# Design review: an antibody Fv against a bacterial helix-turn-helix protein

The target is a helix-turn-helix domain-containing protein from Bacteria, possibly one domain of a longer chain.

Target sequence: MSVSENIEKWTNLKDVQEYLGVGRETLLQWISKRDMPAYKVGRRWMFKLSEVDEWIRSGGAADDTEKKGE

Starting antibody Fv, heavy and light variable domains: VH: EVQLVESGGGVVQPGGSLRLSCAASGFTNTDLDMHWVRQAPGKGLEWVSVIILDISLTYYADSVKGRFSISRDDSKNSLYLQMNSLRTEDTALYYCAKELDDDDDDSSYLDSGMGVWGQGTTVTVSS VL: QSVLTQPPSASGTPGQRVTISCSGSSSFRGFIFVNWYQQLPGTAPKLLIYSDNNRHSGVPDRFSGSKSGTSASLAISGLQSEDEADYYCAALGIRGRKVFGGGTKLTVL

The predicted pose of the binder on its target:
């Protein structure tokens, strides 16, 4: 299978909300405050899910207070 | 018809400050992103800054970060670039530009590009 | 060094077809929605092509854009003397930034 010939589809904000199970305001804060990978295309925020997944795996969404445990 | 007119350029010594203005006319949509782009004499285009109006975010080229500040006044339909701690390498023609506004309701098209440009205002930083 | 590479110059004679290339570096994740701008001498840039291959309003159909992988092209058919200008490709950067190529000076012989 020629995986390198496939073009990753663009994913809009609403679909990323469903994909991650989070609200719009959370995503906008992640874009602005936590460098979530996103692209501004005219009026829209668009995402590559592969980049979003990589950012998640690197701990980009994690709240530092989660480490306090007690 | 949308038009953009820059002003506020001039001659200033290194370390000085200038504030550029970009007045928009014929423009009724205030949620489209606006940019500053500069061009040093005999050189190419260099993106400087964007204001993302729907979430009030600003981003800057690394070469100007910490020294330049982009802002907008909706009541005056104007975009500003405050330039502090100017250096000789900031000498350039400064343009403001507005992102495309495509009123096509086909959501499968993703329009991206700076569709409206001003004439530019010249900034010269020399000792 | 721009992450978008253009030849510094190109030339043709009236009536010819000229192609200007734009290549993204292998590390540049934002080689998407390529734009082309024309800058006539002493004037502001003008958008020609947006989103890889769409002509902006008022642009003659002899201008066309294409993209394949990390390479994009602007083609000008039926070259005219008034096409002598600087041409810039541009692409989206992350979170609303823009990236320009170094520009190509087109001479009409």

Nothing here was measured in a laboratory: the structures are computed, and each effect is called from a structure prediction model's own confidence in the interface. Residues are numbered sequentially along each chain, not by an antibody scheme.

## 1. Heavy-chain E99I

Round 1 makes one replacement in the third heavy-chain loop, CDR-H3: E99I. Against the starting design, which is the first reference, predicted affinity is essentially unchanged, and the reference stays. E99 only grazes the target's G42, whereas I99 packs against it. Elsewhere, heavy-chain D33 gains packing on the target's K40, while light-chain I32 loses its contact with Y39. A plausible reading is that glycine, having no side chain, offers the larger isoleucine little to grip.

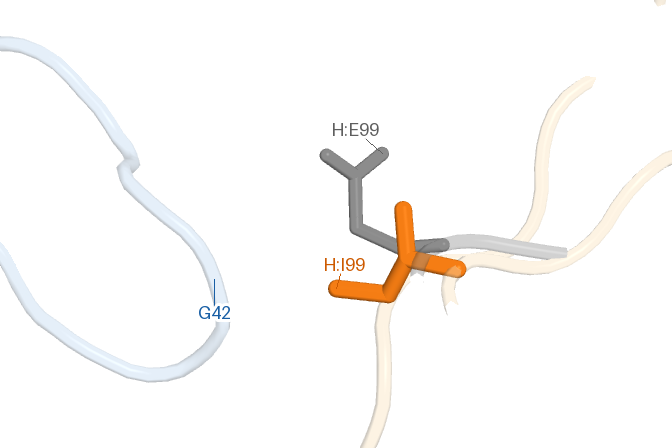
Heavy-chain E99I, old side chain gray and new one orange, beside the target's G42 in blue. In every panel, a dashed line is a polar contact in that particular model; the description keeps to bonds found in a majority of the models.

## 2. Heavy-chain D33S and E99M

Round 2 pairs D33S in CDR-H1 with E99M in CDR-H3. The pair is computed to be unfavorable, so neither replacement is kept. In the reference, D33 forms a salt bridge with the target's K40, and E99 sits at the edge of G42. Neither new side chain is placed reliably in the model. Serine carries no charge, so losing the ionic partner of K40 is a likely contributor, but the round cannot separate D33S from E99M.

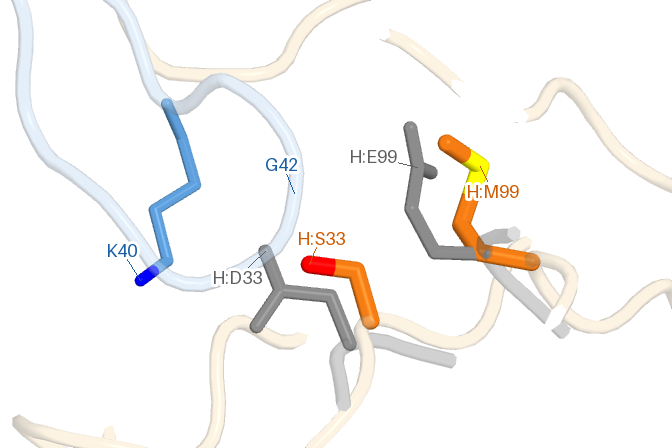
Heavy-chain D33S and E99M, with the target's K40 and G42.

## 3. Heavy-chain E99G with light-chain G30L and F33W

Round 3 combines heavy-chain E99G with two CDR-L1 replacements, light-chain G30L and F33W. Predicted binding is much weaker, and the reference stands. F33 had packed on the target's W10 and V41, G30 had lain close to Y39, and E99 had touched G42 only lightly. None of the three new residues has a trustworthy position. Both light-chain changes add bulk, which may crowd the surface around W10 and Y39, though no single replacement can be blamed.

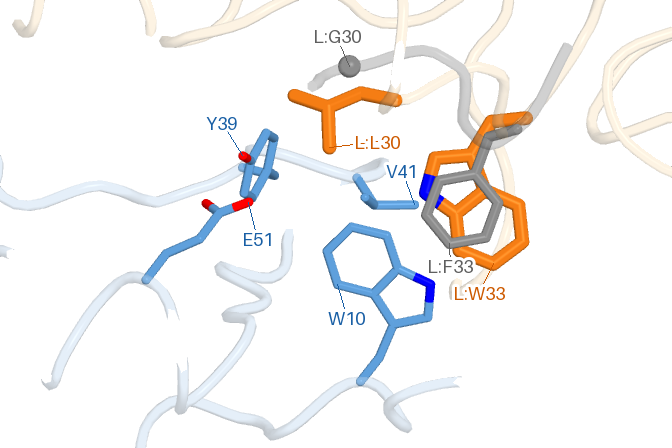
Light-chain F33W and G30L, near the target's W10, Y39, V41 and E51.

## 4. Heavy-chain D33K and I52E

Round 4 joins D33K in CDR-H1 to I52E in CDR-H2. This design is expected to be a far weaker binder, and it is dropped. The reference has D33 in a salt bridge with the target's K40, and I52 packed on K40 and W45. The model gives no dependable placement for K33 or E52. The probable trouble is charge: K33 puts a positive group where K40 already has one, and E52 puts a charge where a greasy side chain met W45. Their shares remain unknown.

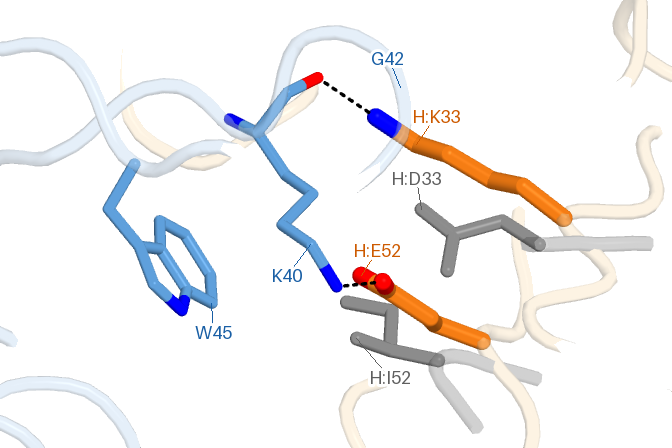
Heavy-chain I52E and D33K, with the target's K40, G42 and W45.

## 5. Heavy-chain D54E and D106E

Round 5 makes two acid-for-acid replacements, D54E in CDR-H2 and D106E in CDR-H3. Predicted affinity holds level, so the reference is not replaced. D54 makes a salt bridge with the target's K40; E54 makes one with R24 instead and adds a hydrogen bond to W45. Residue 106 has no lasting target contact in either form. The level result fits the chemistry, since the negative charge at 54 is kept and simply finds another basic partner.

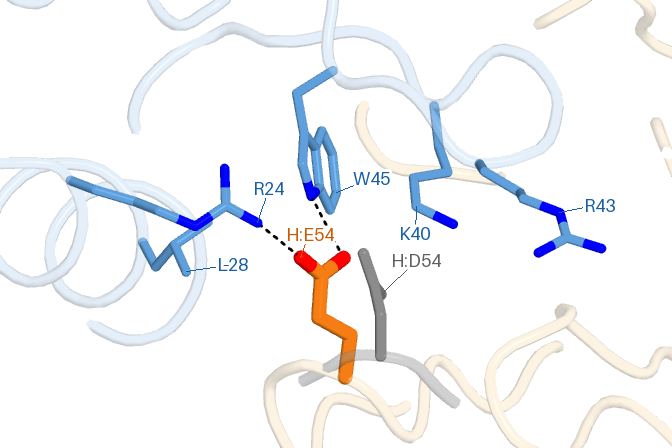
Heavy-chain D54E, among the target's R24, L28, K40, R43 and W45.

## 6. Heavy-chain L32Q with light-chain G96E

Round 6 changes both chains: heavy-chain L32Q in CDR-H1 and light-chain G96E in CDR-L3. The pair is computed to be strongly unfavorable, and the reference remains. L32 packs on the target's R43, while G96 lies just within reach of K40. Neither Q32 nor E96 settles into a position that can be read. Glutamine is more polar than leucine and may pack less well, but an acid near K40 is not an obvious fault, so the contacts leave the size of the drop unexplained.

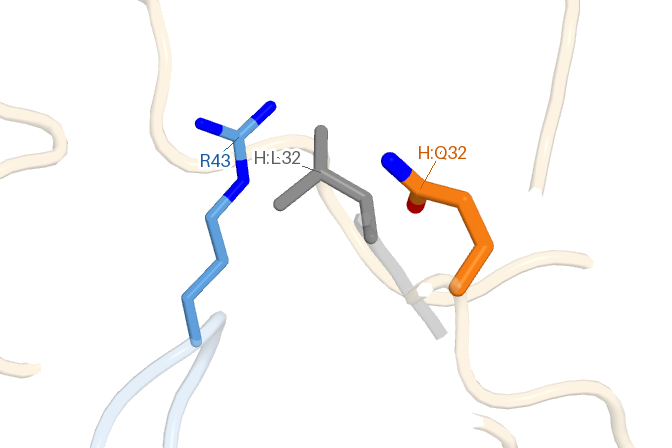
Heavy-chain L32Q, beside the target's R43.

## 7. Light-chain I32M and F33S

Round 7 alters two neighbors in CDR-L1, light-chain I32M and F33S. Predicted binding is weaker, and both are left behind. I32 packs on the target's W10 and Y39, and F33 on W10 and V41. The replacements have no clear pose. Serine is small and polar, so it probably cannot stand in for phenylalanine's aromatic contact with W10 and V41. Whether M32 also hurts is not resolved.

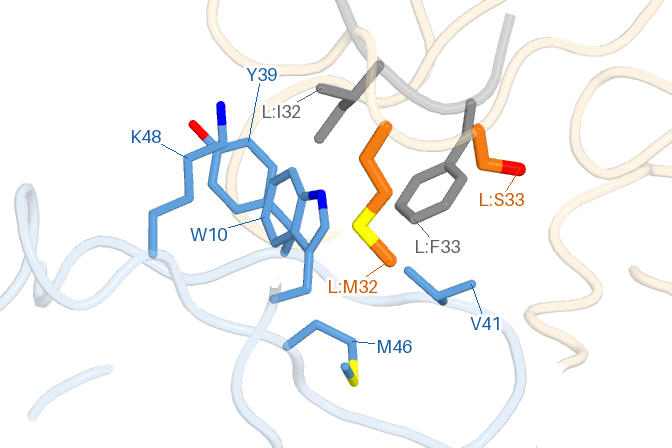
Light-chain I32M and F33S, with the target's W10, Y39, V41, M46 and K48.

## 8. Heavy-chain D54E and I55R

Round 8 places D54E beside I55R in CDR-H2. The result is expected to be a weaker binder, and the reference keeps its place. D54 holds its salt bridge to the target's K40, and I55 packs on L28 and W45; the model is unsure where either new side chain goes. D54E was neutral alongside D106E in round 5, so suspicion leans toward I55R. A charged arginine is a poor substitute for isoleucine against L28 and W45, though the pairing still prevents proof.

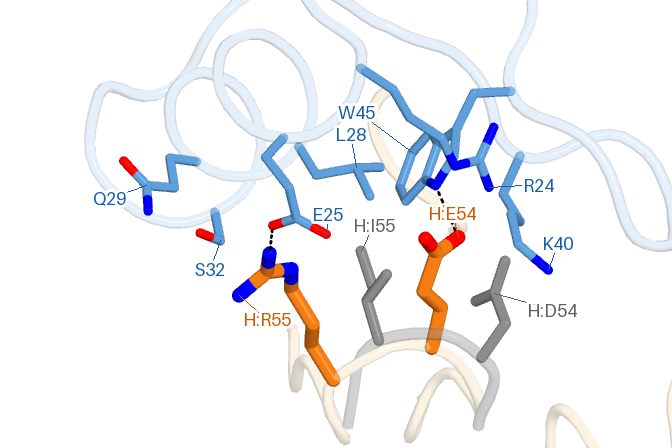
Heavy-chain I55R and D54E, near the target's R24, E25, L28, Q29, S32, K40 and W45.

## 9. Heavy-chain D111S

Round 9 tests D111S alone, late in CDR-H3. Predicted affinity barely moves, and the reference carries on. D111 meets the target's G42 through a hydrogen bond between the two backbones, and S111 keeps it. That is the likely reason for the flat result: the contact does not depend on the side chain being swapped. Light-chain R29 also gains a salt bridge with the target's E51, without a visible benefit overall.

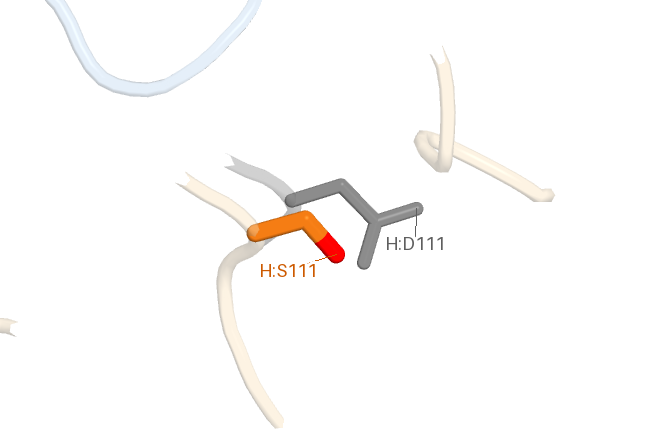
Heavy-chain D111S, with no target residue close enough to be drawn.

## 10. Heavy-chain D54E with light-chain I32D and I94L

Round 10 brings together heavy-chain D54E, light-chain I32D in CDR-L1 and light-chain I94L in CDR-L3. Predicted binding is stronger, and the triple change becomes the new reference. E54 exchanges the salt bridge with the target's K40 for one with R24. D32 gives up Y39 but still packs on W10 and adds a hydrogen bond to it. L94 keeps P37 and also reaches Y39, while light-chain R29 now packs on E51. The polar D32 may suit W10 by pairing a hydrogen bond with packing, but the gain belongs to the trio.

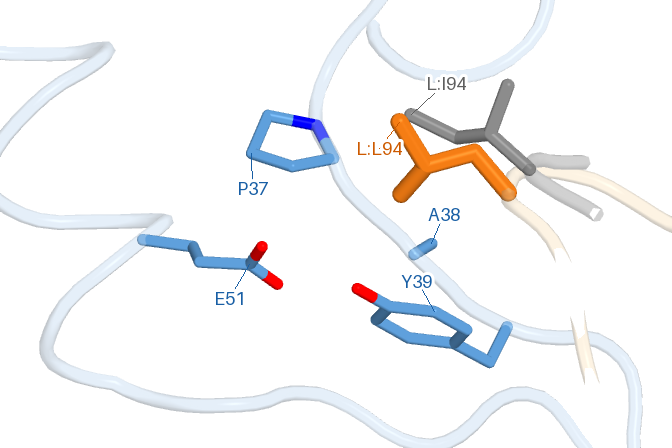
Light-chain I94L, with the target's P37, A38, Y39 and E51.

## 11. Heavy-chain D111K and S112H

Round 11 replaces two adjacent CDR-H3 residues, D111K and S112H. The pair is computed to be favorable and is carried forward as the reference. D111 loses its backbone hydrogen bond with the target's G42, and K111 only brushes V41 and G42. At 112, packing on V41 persists, while heavy-chain E99 now packs on G42. Histidine offers more surface to V41 than serine does, which may help. The contacts do not settle which replacement matters; D111S alone was neutral, but that says little about lysine.

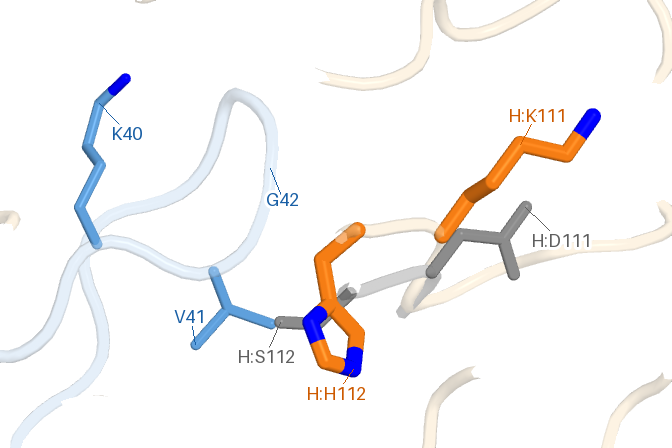
Heavy-chain S112H and D111K, with the target's K40, V41 and G42.

## 12. Heavy-chain L110I with light-chain G96S

Round 12 combines heavy-chain L110I in CDR-H3 with light-chain G96S in CDR-L3. Predicted affinity is about even with the reference, which stays. L110 packs on the target's V41; I110 adds R44 and M46. The S96 side chain gains a hydrogen bond to the backbone of K40. Yet light-chain R29 loses its salt bridge with E8 and its packing on Y39, along with an awkward closeness to the like-charged K48. Gains and losses may offset one another.

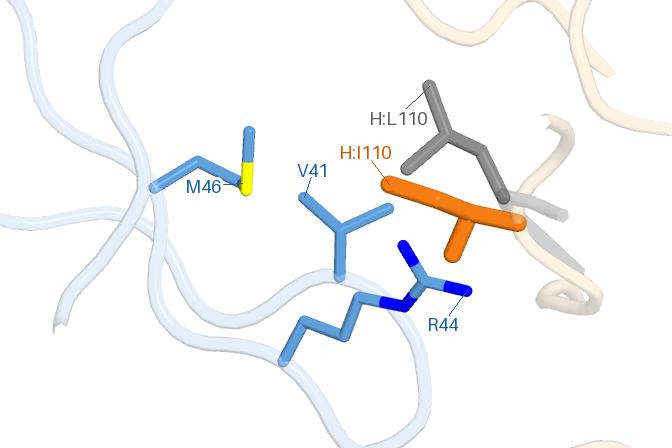
Heavy-chain L110I, with the target's V41, R44 and M46.

## 13. Heavy-chain L57A

Round 13 is a single replacement in CDR-H2, L57A. Predicted affinity rises, and A57 enters the reference. L57 packs on the target's S32; A57 scarcely reaches it, while heavy-chain I55 takes up packing there. Because nothing else changes, the computed gain can be assigned to this position. A likely reason is size: a large greasy leucine may be a poor match for small, polar S32.

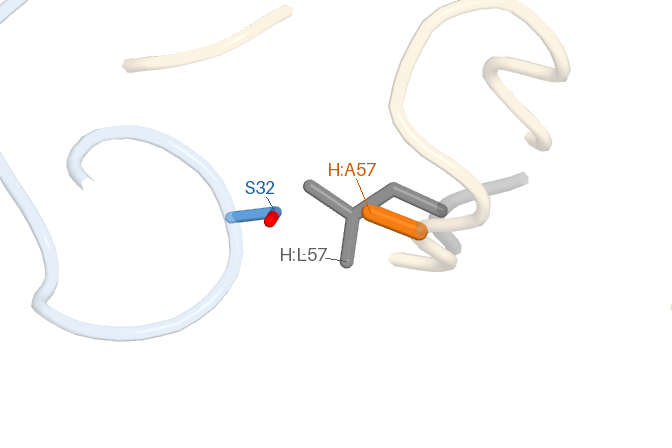
Heavy-chain L57A, beside the target's S32.

## 14. Heavy-chain S107Q

Round 14 changes S107 in CDR-H3 to glutamine, S107Q. Predicted binding is neither stronger nor weaker to any clear degree, so S107 remains. The serine only skims the target's R44, and Q107 has no lasting contact at all. With so little at stake in the starting contact, a flat result is unsurprising.

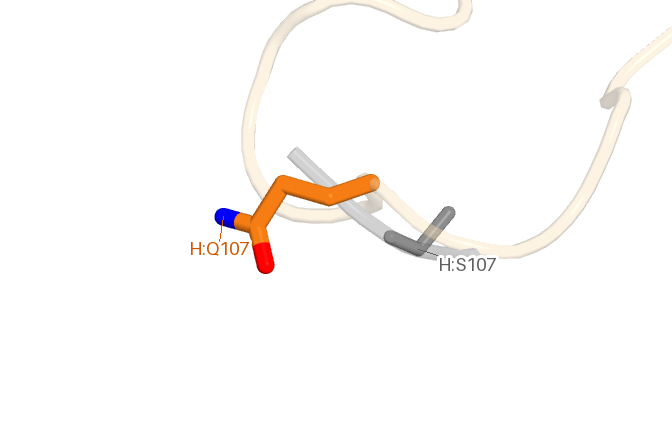
Heavy-chain S107Q, with no target residue close enough to be drawn.

## 15. Heavy-chain I55L and D101E

Round 15 pairs I55L in CDR-H2 with D101E in CDR-H3. The two together are computed to be neutral, and the reference is kept. I55 packs on the target's L28, S32 and W45; L55 holds all three and adds I31. D101 has a salt bridge with R43 that E101 does not reproduce. Leucine preserves the greasy character that position 55 offers, which may balance the lost ionic contact.

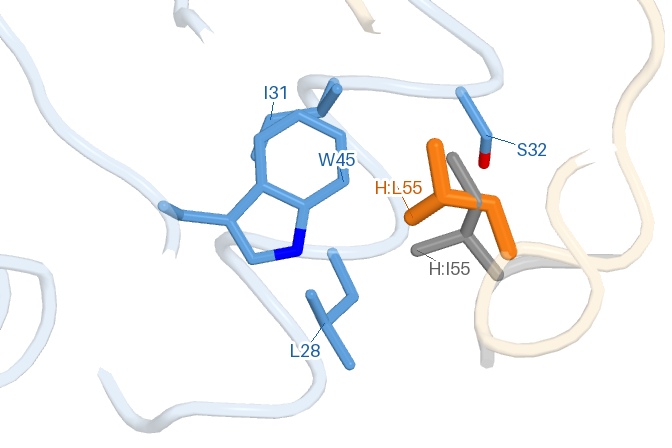
Heavy-chain I55L, among the target's L28, I31, S32 and W45.

## 16. Heavy-chain E54D and H112A with light-chain R29I

Round 16 joins heavy-chain E54D and H112A to light-chain R29I. Predicted affinity is again about the same, and the reference does not change. D54 keeps the hydrogen bond to the target's W45 but loses the salt bridge with R24 and the packing on L28. A112 still packs on V41. I29 trades R29's salt bridge with E51 for packing on Y39, K48 and E51. New contacts to R43 from heavy-chain N29 and D31, and a backbone hydrogen bond from K111 to G42, may compensate.

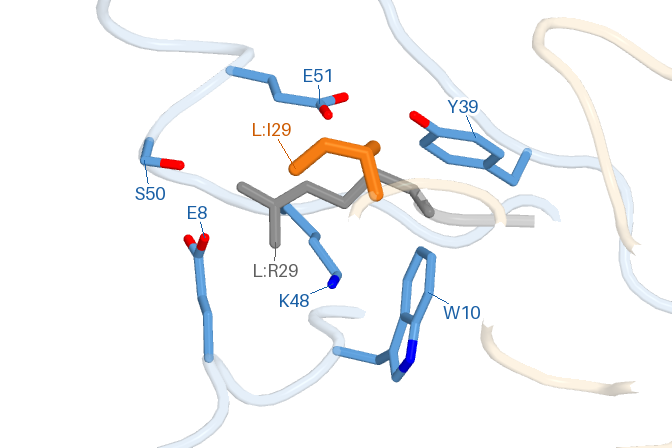
Light-chain R29I, with the target's E8, W10, Y39, K48, S50 and E51.

## The final design

The best design is the reference set in round 13. It carries heavy-chain D54E, L57A, D111K and S112H, plus light-chain I32D and I94L, and is predicted to bind far more strongly than the starting design.

Final antibody Fv, heavy and light variable domains: VH: EVQLVESGGGVVQPGGSLRLSCAASGFTNTDLDMHWVRQAPGKGLEWVSVIILEISATYYADSVKGRFSISRDDSKNSLYLQMNSLRTEDTALYYCAKELDDDDDDSSYLKHGMGVWGQGTTVTVSS VL: QSVLTQPPSASGTPGQRVTISCSGSSSFRGFDFVNWYQQLPGTAPKLLIYSDNNRHSGVPDRFSGSKSGTSASLAISGLQSEDEADYYCAALGLRGRKVFGGGTKLTVL

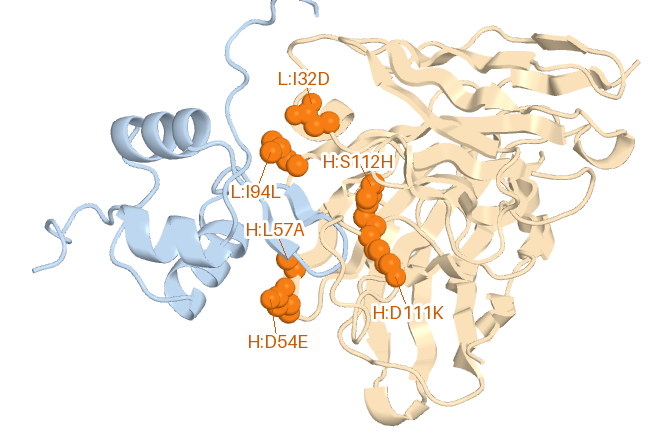
The whole final complex, target pale blue and binder pale orange, with the side chains that differ from the start as orange spheres.

## What this target wants from a binder

The predictions favor acidic heavy-chain residues facing the target's basic patch. D33 pairs with K40, D31 and D101 with R43, and E54 with R24. Both tested losses of the acid at 33 came with weaker predicted binding, though always beside another replacement. Position 54 accepts either acid, and D101E was tolerated alongside I55L.

Between those charges, heavy-chain 55 should stay greasy for L28 and W45: leucine was neutral in company, while arginine appeared in a weaker design. I52 and L32 also look worth keeping, on less certain, paired evidence. Position 57 favors small alanine, the one gain isolated to a single replacement. In CDR-H3, K111 with H112 is favored as a pair, and greasy 110 suits V41, R44 and M46.

On the light chain, F33 is best left alone beside W10 and V41, since designs with tryptophan or serine there were both predicted weaker. D32 against W10 and L94 against P37 and Y39 belong to a favorable trio whose shares are unknown. R95, never varied, pairs with D35 and merits keeping.

What to avoid, on these predictions, is a positive charge facing K40, a charged side chain in the greasy contacts around W45, and added bulk at light-chain 30 and 33.